Student: The target is bacterial ribonuclease 3, with this sequence: MMTLKFSNPQLLDEALTHKSFFYENRSSCLAHNERLEFLGDAVLDLCLTDCLMKRFPQKSEGQLSKIRAGLVNESQLSQLAKQLNLQEHLKLGKGEQQSGGREKSRLLASTFEAVVGAYYLDAGFEKTFLWVEELFAPFLKENLEGDELLSDYKTQLQEKVQRRFKQTPYYRVLGSEGPDHQKKFHVGVFLDNRQIAEGQGRSKKMAEQKAAQKALEKFDGSV

The starting design is a 64-residue minibinder: MSEDEIRVRFEVDGEEREVTFPADPDVGLIVIMVPSKDGKGYRLVWVYLDPEKRKIKRIRVSKQ

In silico complex, binder last:
Amino acid sequence: MMTLKFSNPQLLDEALTHKSFFYENRSSCLAHNERLEFLGDAVLDLCLTDCLMKRFPQKSEGQLSKIRAGLVNESQLSQLAKQLNLQEHLKLGKGEQQSGGREKSRLLASTFEAVVGAYYLDAGFEKTFLWVEELFAPFLKENLEGDELLSDYKTQLQEKVQRRFKQTPYYRVLGSEGPDHQKKFHVGVFLDNRQIAEGQGRSKKMAEQKAAQKALEKFDGSV
Amino acid sequence: MSEDEIRVRFEVDGEEREVTFPADPDVGLIVIMVPSKDGKGYRLVWVYLDPEKRKIKRIRVSKQ
Repeated sequence: MMTLKFSNPQLLDEALTHKSFFYENRSSCLAHNERLEFLGDAVLDLCLTDCLMKRFPQKSEGQLSKIRAGLVNESQLSQLAKQLNLQEHLKLGKGEQQSGGREKSRLLASTFEAVVGAYYLDAGFEKTFLWVEELFAPFLKENLEGDELLSDYKTQLQEKVQRRFKQTPYYRVLGSEGPDHQKKFHVGVFLDNRQIAEGQGRSKKMAEQKAAQKALEKFDGSV
Repeated sequence: MSEDEIRVRFEVDGEEREVTFPADPDVGLIVIMVPSKDGKGYRLVWVYLDPEKRKIKRIRVSKQ
């Protein structure tokens, strides 16, 4: 259970105010959320970059940038906004609401960023970072396991095997088990129709990386 | 009378809950994010405060 504590509730009200509502209510509405979105975009990037740097000290800038892009794309941020039920609290002008604005992916993603910006202004970086880290933890684990294992071990094994044996390793799914949202794949890695190792993971790509890792360990232990 | 604490009572997904916070004169709003029973999202509980009077002004619970 997470909590956000605001000293100034008006900052959160501003974050939840779309420009369509502002323009229809200029006499009673002081601001819309676009400046908070601008700030929140930068704050969110920094929070996630900080988290990725700490969690994966051995990954390159390019690898970290790819992971971060997957965490902050419009679809991901819109999904988070919906999970936080921000569409219920979003203030929209009548035209925008009638055109389905509460369900628009870009609008919801922008609202989430605006909330991040508002919390940063109200509570500072440290509290905002802790909230973002906790909120993103499920998505961070899911994304990282899928992408990070594929680039290192498979490439290393291919280079080593090609140098030593003039062959290319290939991978074959041996099976899968478990429910769809927690599925486990078993993959073997082969040279010349012989299985030299096997691995498992939540995706075929992760299982391939695990198989490659185990194959490399066998070659490193063999002199 | 709570001297240094604010007790918040609310109902989410048919279950009554109570959460206690330190009284803080600088806090005007607490947003409590309660995981939904189906694990798909959060229910938001908006607690508007009057810190000088150690008093809850209003509680709002978001719809699913």

Where do they meet?

Tutor: Binder strand 3 pairs with the target's N-terminal strand through backbone hydrogen bonds to Met2, Leu4 and Phe6. Binder strand 4 reaches a helical surface that includes target Leu12, Gln83, Leu84 and His89. Every structure and outcome here is computed, with no affinity measured.

Student: How's binding affected by tyrosine in place of binder Gly28?

Tutor: Positively, in the prediction. This strand 3 position keeps its backbone hydrogen bond to target Phe6, and the new ring rests against target Ser7 and Pro9. Aromatic rings sit well against proline, so the added surface probably explains the gain. The Tyr28 variant becomes the running best.

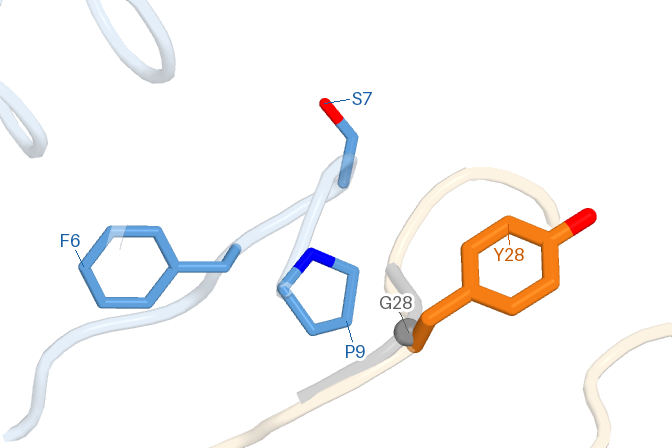
Tyrosine in place of binder Gly28 near target Phe6, Ser7 and Pro9, with the old residue gray, the new one orange and the target blue. These views use one predicted model apiece and draw its polar contacts as dashes; the discussion ignores those that don't recur across predictions.

Student: Does tyrosine in place of binder Phe10 weaken or strengthen the association?

Tutor: It's predicted to do neither. Phe10, on strand 1, has no lasting contact with the target, and tyrosine only grazes target Met1. The extra hydroxyl seems to have little to work with, and Phe10 stays.

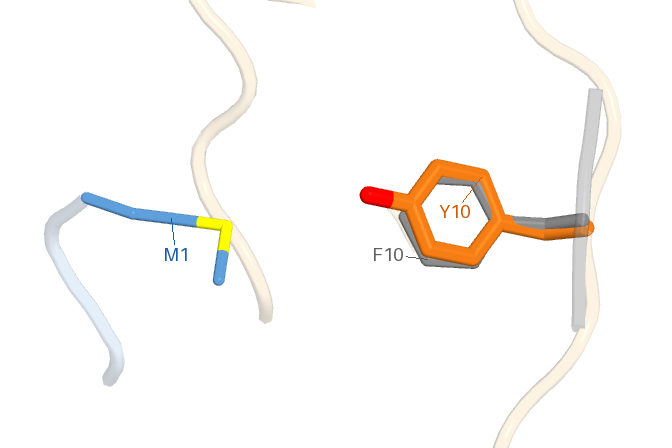
Tyrosine in place of binder Phe10, with target Met1.

Student: Does that same swap, together with isoleucine in place of binder Leu49, disrupt the association?

Tutor: No, the modelled association is essentially unaffected. Neither position 10 nor position 49, on strand 4, holds a contact with the target before or after. Binder Phe21 picks up target Met1 and the backbone of binder Gln64 bonds to target Glu88, without evident benefit. Neither swap is kept.

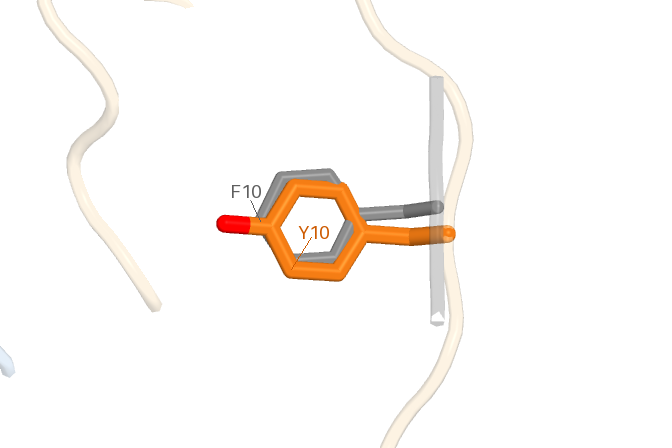
Tyrosine in place of binder Phe10, with no target residue near enough to draw.

Student: With serine in place of binder Val27 and phenylalanine in place of Tyr28, does the variant still hold on as well?

Tutor: No, it's predicted to hold on far less well. Phe28 keeps the tyrosine's contacts with target Phe6, Ser7 and Pro9. But where Val27, in a loop, lies against target Lys5, serine only brushes Lys5 and Phe6. Losing nonpolar cover for the lysine's long carbon chain is a plausible cause, though the missing tyrosine hydroxyl can't be ruled out. Both swaps are dropped.

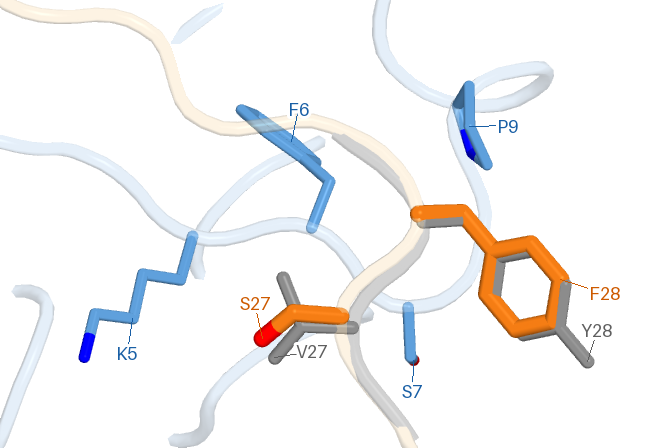
Serine in place of binder Val27 and phenylalanine in place of Tyr28, with target Lys5, Phe6, Ser7 and Pro9.

Student: With glutamine in place of binder Trp46, does the variant retain less affinity than the running best?

Tutor: No, predicted affinity is about the same. On strand 4, tryptophan covers target Leu12, Leu16 and His89, while glutamine just skims Leu12 and His89. Binder Val31 gains contact with target Phe6, and binder Tyr42 stops nestling against target Gln83. The large ring appears dispensable despite the surface it covers, but with no gain, Trp46 stays.

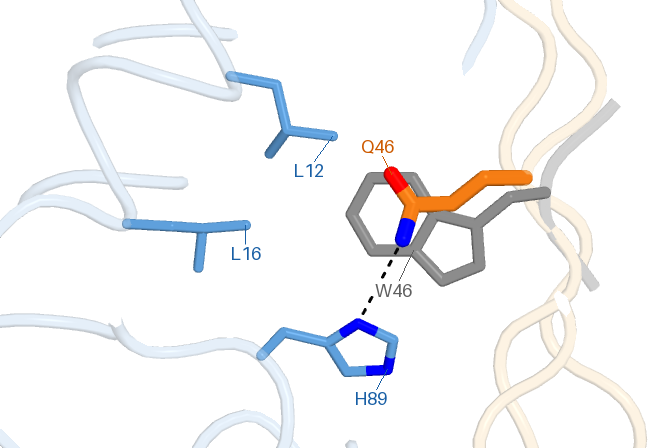
Glutamine in place of binder Trp46, with target Leu12, Leu16 and His89.

Student: Is isoleucine in place of binder Tyr42 predicted to strengthen or weaken binding?

Tutor: Predicted to weaken it greatly. Tyr42, on strand 4, fits against target Met2, Gln83 and Leu84. Isoleucine keeps the backbone hydrogen bond to Gln83 but loses all that packing, and binder Ile30 comes off target Lys5. A shorter, branched side chain apparently can't replace the flat ring, hydrophobic though it is. Tyr42 stays.

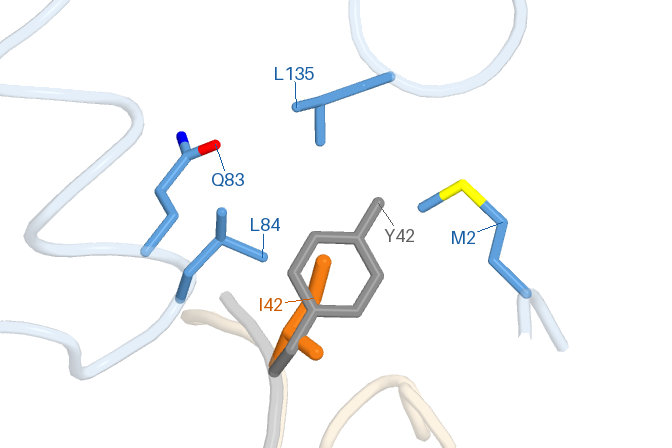
Isoleucine in place of binder Tyr42, with target Met2, Gln83, Leu84 and Leu135.

Student: How's binding affected by methionine in place of binder Ile30?

Tutor: It isn't, really, according to the model. The longer side chain on strand 3 keeps target Lys5 and also reaches target Thr3, but binder Ile32 loses Thr3. That looks like one neighbor taking over from another, and the swap isn't kept.

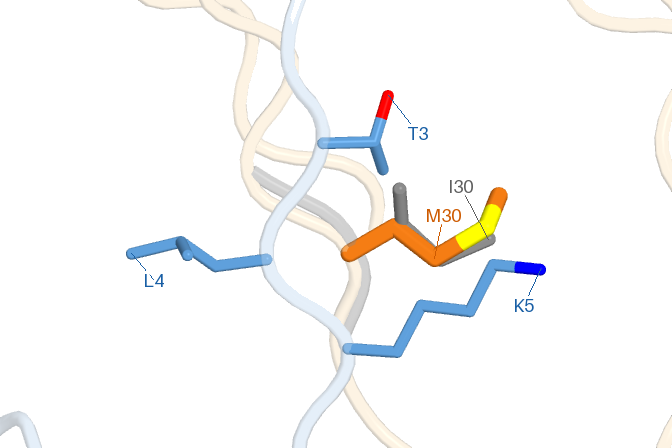
Methionine in place of binder Ile30, with target Thr3, Leu4 and Lys5.

Student: Do alanine in place of binder Val31 and glycine in place of Tyr42 weaken or strengthen the association?

Tutor: They weaken it sharply in the prediction. Ala31 preserves the strand's backbone bond to target Leu4. Gly42 gives up the ring's packing and the bond to target Gln83, bonding through its backbone to target Asn85 instead. New contacts from binder Asp26 to target Ser7 and binder Ser62 to target His89 don't compensate. The isoleucine result points toward the missing ring, though Ala31 may contribute. Neither swap is kept.

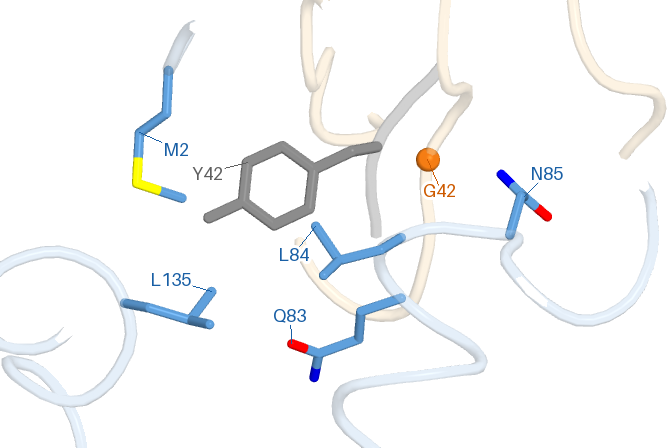
Glycine in place of binder Tyr42, with target Met2, Gln83, Leu84 and Asn85.

Student: Does threonine in place of binder Gln64 disrupt the association?

Tutor: No, the computed association is much the same. At the binder's C-terminus, glutamine lightly touches target Asn85 and Glu88, and threonine brushes only Asn85. There seems little to lose between these polar side chains, and Gln64 stays.

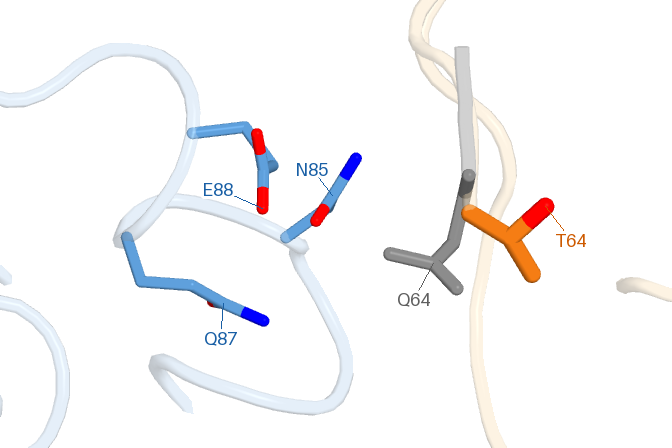
Threonine in place of binder Gln64, with target Asn85, Gln87 and Glu88.

Student: With methionine in place of binder Ile30 and histidine in place of Tyr42, does the variant still hold on as well?

Tutor: No, it's expected to hold on less well. His42 keeps target Leu84 and the backbone bond to target Gln83, and adds a side-chain bond to that backbone, but loses its packing against target Met2 and Gln83. Met30 again spans target Thr3 and Lys5, while binder Phe21 loses Lys5 and binder Ile32 loses Thr3. Since Met30 alone is neutral, histidine is the likelier cause: a smaller, more polar ring may only partly replace tyrosine. Both are dropped.

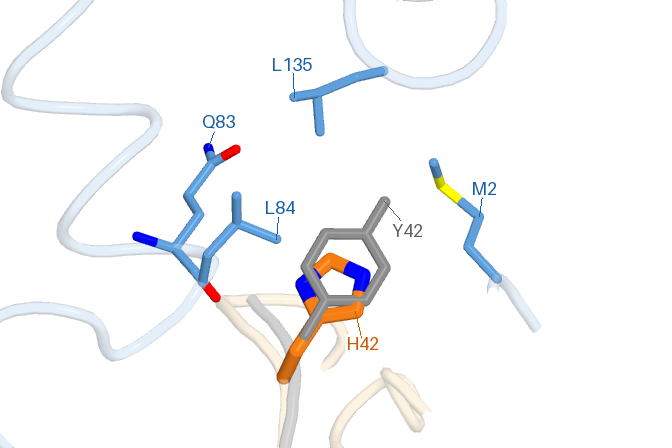
Histidine in place of binder Tyr42, with target Met2, Gln83, Leu84 and Leu135.

Student: With glutamate in place of binder Leu29, does the variant retain less affinity than the running best?

Tutor: Yes, it's predicted to retain less. Leu29, on strand 3, sits against target Phe6 and Pro9. Glutamate keeps Pro9 and the backbone bond to Phe6, but no longer packs against the phenylalanine. A charged group is probably a poor match for this nonpolar patch, so Leu29 stays.

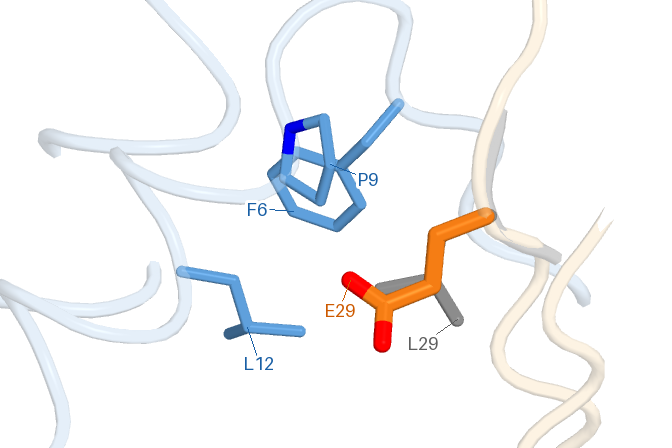
Glutamate in place of binder Leu29, with target Phe6, Pro9 and Leu12.

Student: Are phenylalanine in place of binder Leu29 and serine in place of Pro35 predicted to strengthen or weaken binding?

Tutor: Predicted to weaken it severely. Beforehand, Leu29 meets target Phe6 and Pro9, and Pro35, further along strand 3, only grazes target Met1. Afterward the binder has no reliable placement, so contacts can't explain the result. The ring may be too bulky, or losing proline may loosen the backbone. Neither swap is kept.

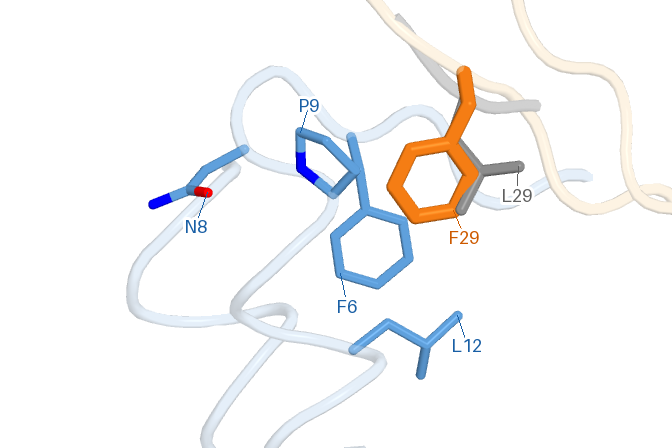
Phenylalanine in place of binder Leu29, with target Phe6, Asn8, Pro9 and Leu12.

Student: How's binding affected by lysine in place of binder Asp26?

Tutor: Hardly at all, by the prediction. This loop aspartate skims target Phe6 and Ser7, and lysine makes a backbone hydrogen bond to Ser7. That bond needs no particular side chain, and reversing the charge seems to matter little. Asp26 stays.

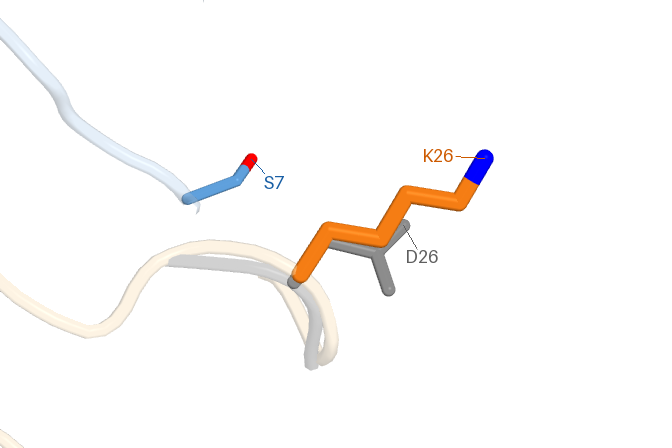
Lysine in place of binder Asp26, with target Ser7.

Student: Does serine in place of binder Gly41 weaken or strengthen the association?

Tutor: Neither, in the model. This loop position goes from brushing target Gln83 to resting against it, while binder Tyr42 gives up its own packing there. The changes may simply cancel, and the swap isn't kept.

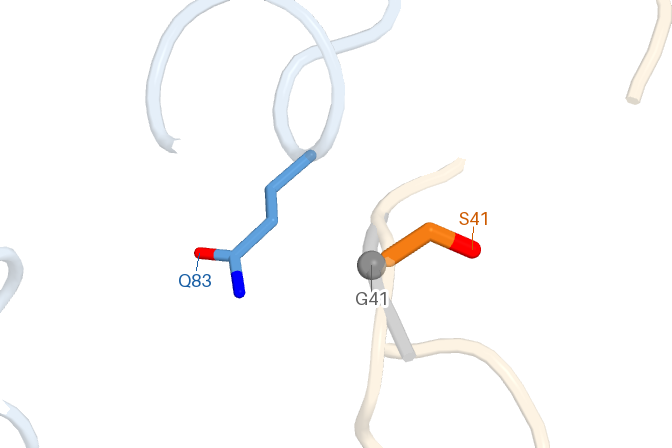
Serine in place of binder Gly41, with target Gln83.

Student: Do arginine in place of binder Gly41 and phenylalanine in place of Trp46 disrupt the association?

Tutor: No, association is predicted to be promoted. Arg41, like glycine, only grazes target Gln83. Phe46 keeps target Leu12 and His89 but lets go of Leu16. Elsewhere, binder Val31 meets target Phe6, binder Arg60 hydrogen-bonds to target His89 and the backbone of binder Gln64 bonds to target Glu88, while binder Tyr42 loses its packing against Gln83. A smaller ring might let the surfaces settle together while keeping contacts that glutamine can't, but neither swap can be credited alone. Both join Tyr28 in the new running best.

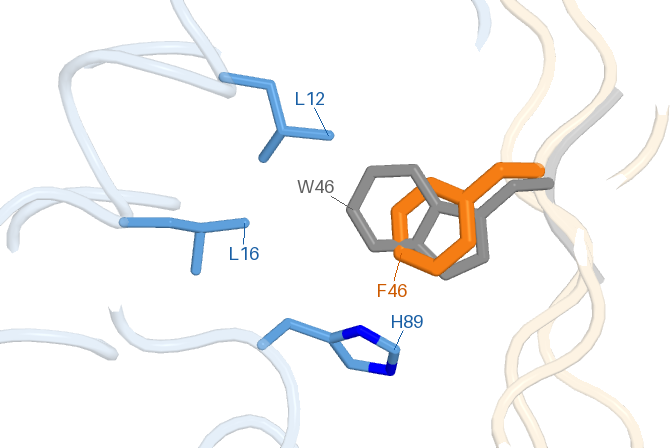
Phenylalanine in place of binder Trp46, with target Leu12, Leu16 and His89.

Student: With lysine in place of both binder Arg17 and Asp26, does the variant still hold on as well?

Tutor: Yes, just as well in the prediction. Position 17, on strand 2, makes no regular target contact with either side chain, and position 26 only skims target Phe6 and Ser7 either way. Both seem peripheral, and neither swap is kept.

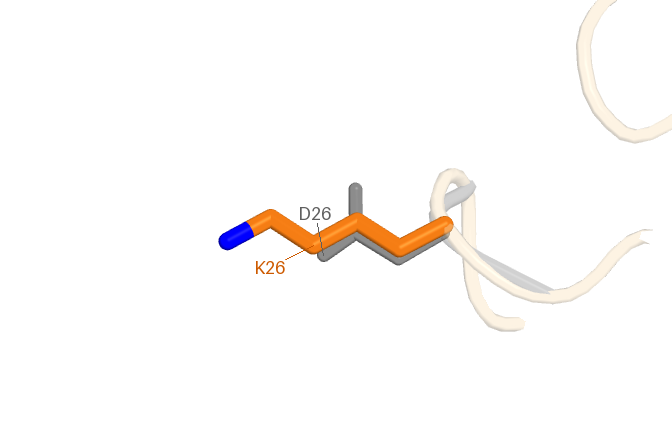
Lysine in place of binder Asp26, with no target residue within drawing range.

Student: With asparagine in place of binder Arg60, does the variant retain less affinity than the running best?

Tutor: No, modelled affinity is about the same. The shorter side chain on strand 5 loses the hydrogen bond to target His89 and finds no replacement. That bond is therefore unlikely to explain the gain from Arg41 and Phe46; surface hydrogen bonds often add little because water competes for them. Arg60 stays.

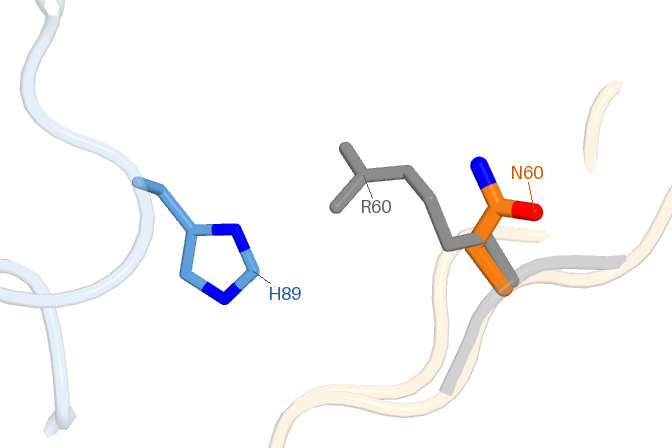
Asparagine in place of binder Arg60, with target His89.

Student: Are phenylalanine in place of binder Leu29 and threonine in place of Ile32 predicted to strengthen or weaken binding?

Tutor: Predicted to weaken it drastically. Leu29 starts against target Phe6 and Pro9, and Ile32, on the same strand, against target Met1 and Thr3. The variant has no trustworthy position on the target, leaving no contacts to compare. Phe29 is common to both variants that end this way, which suggests crowding, but it never appears alone, and polar threonine could also cost packing. Both are dropped.

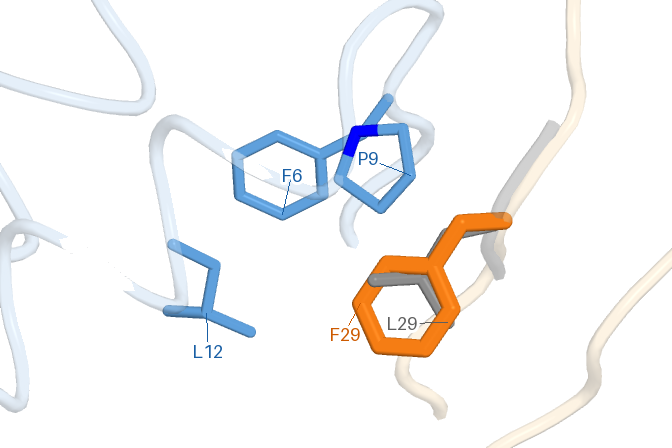
Phenylalanine in place of binder Leu29, with target Phe6, Pro9 and Leu12.

Student: Which design is best overall?

Tutor: The one carrying Tyr28, Arg41 and Phe46. It has a confidently modelled interface and is predicted to bind far better than the start. Its sequence is: MSEDEIRVRFEVDGEEREVTFPADPDVYLIVIMVPSKDGKRYRLVFVYLDPEKRKIKRIRVSKQ

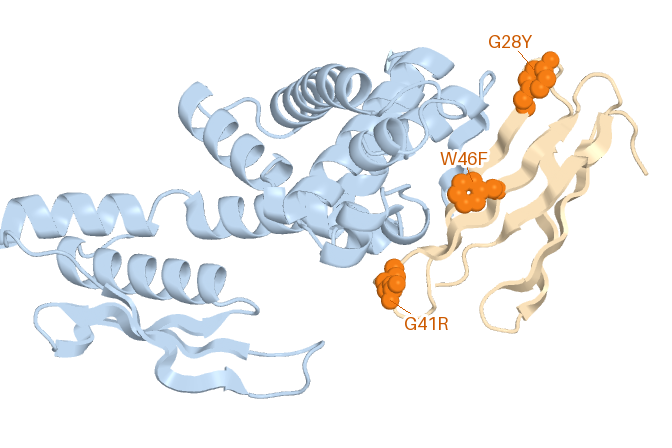
The final complex, with the target pale blue, the binder pale orange and the side chains that differ from the start as orange spheres.

Student: So what does this target want from a binder?

Tutor: The predictions favor a strand paired with target Met2, Leu4 and Phe6, flanked by well-fitted, largely nonpolar side chains. On the binder, that means tyrosine at 28 against target Ser7 and Pro9, leucine at 29 against target Phe6 and Pro9, and tyrosine at 42 against target Met2 and Leu84. They also favor Arg41 and Phe46 as a pair.

Binder Val27, beside target Lys5, and Ile32, beside target Met1 and Thr3, are probably best kept nonpolar, though neither is changed alone. Binder Met33 touches target Met2, Leu4, Leu84 and Trp131, but its importance is untested.

The predictions argue against smaller side chains at binder position 42, and against glutamate or, less certainly, phenylalanine at 29. The swaps at binder positions 10, 17, 26, 30, 49, 60 and 64 change little, so preserving the close packing looks more valuable than adding hydrogen bonds around the rim.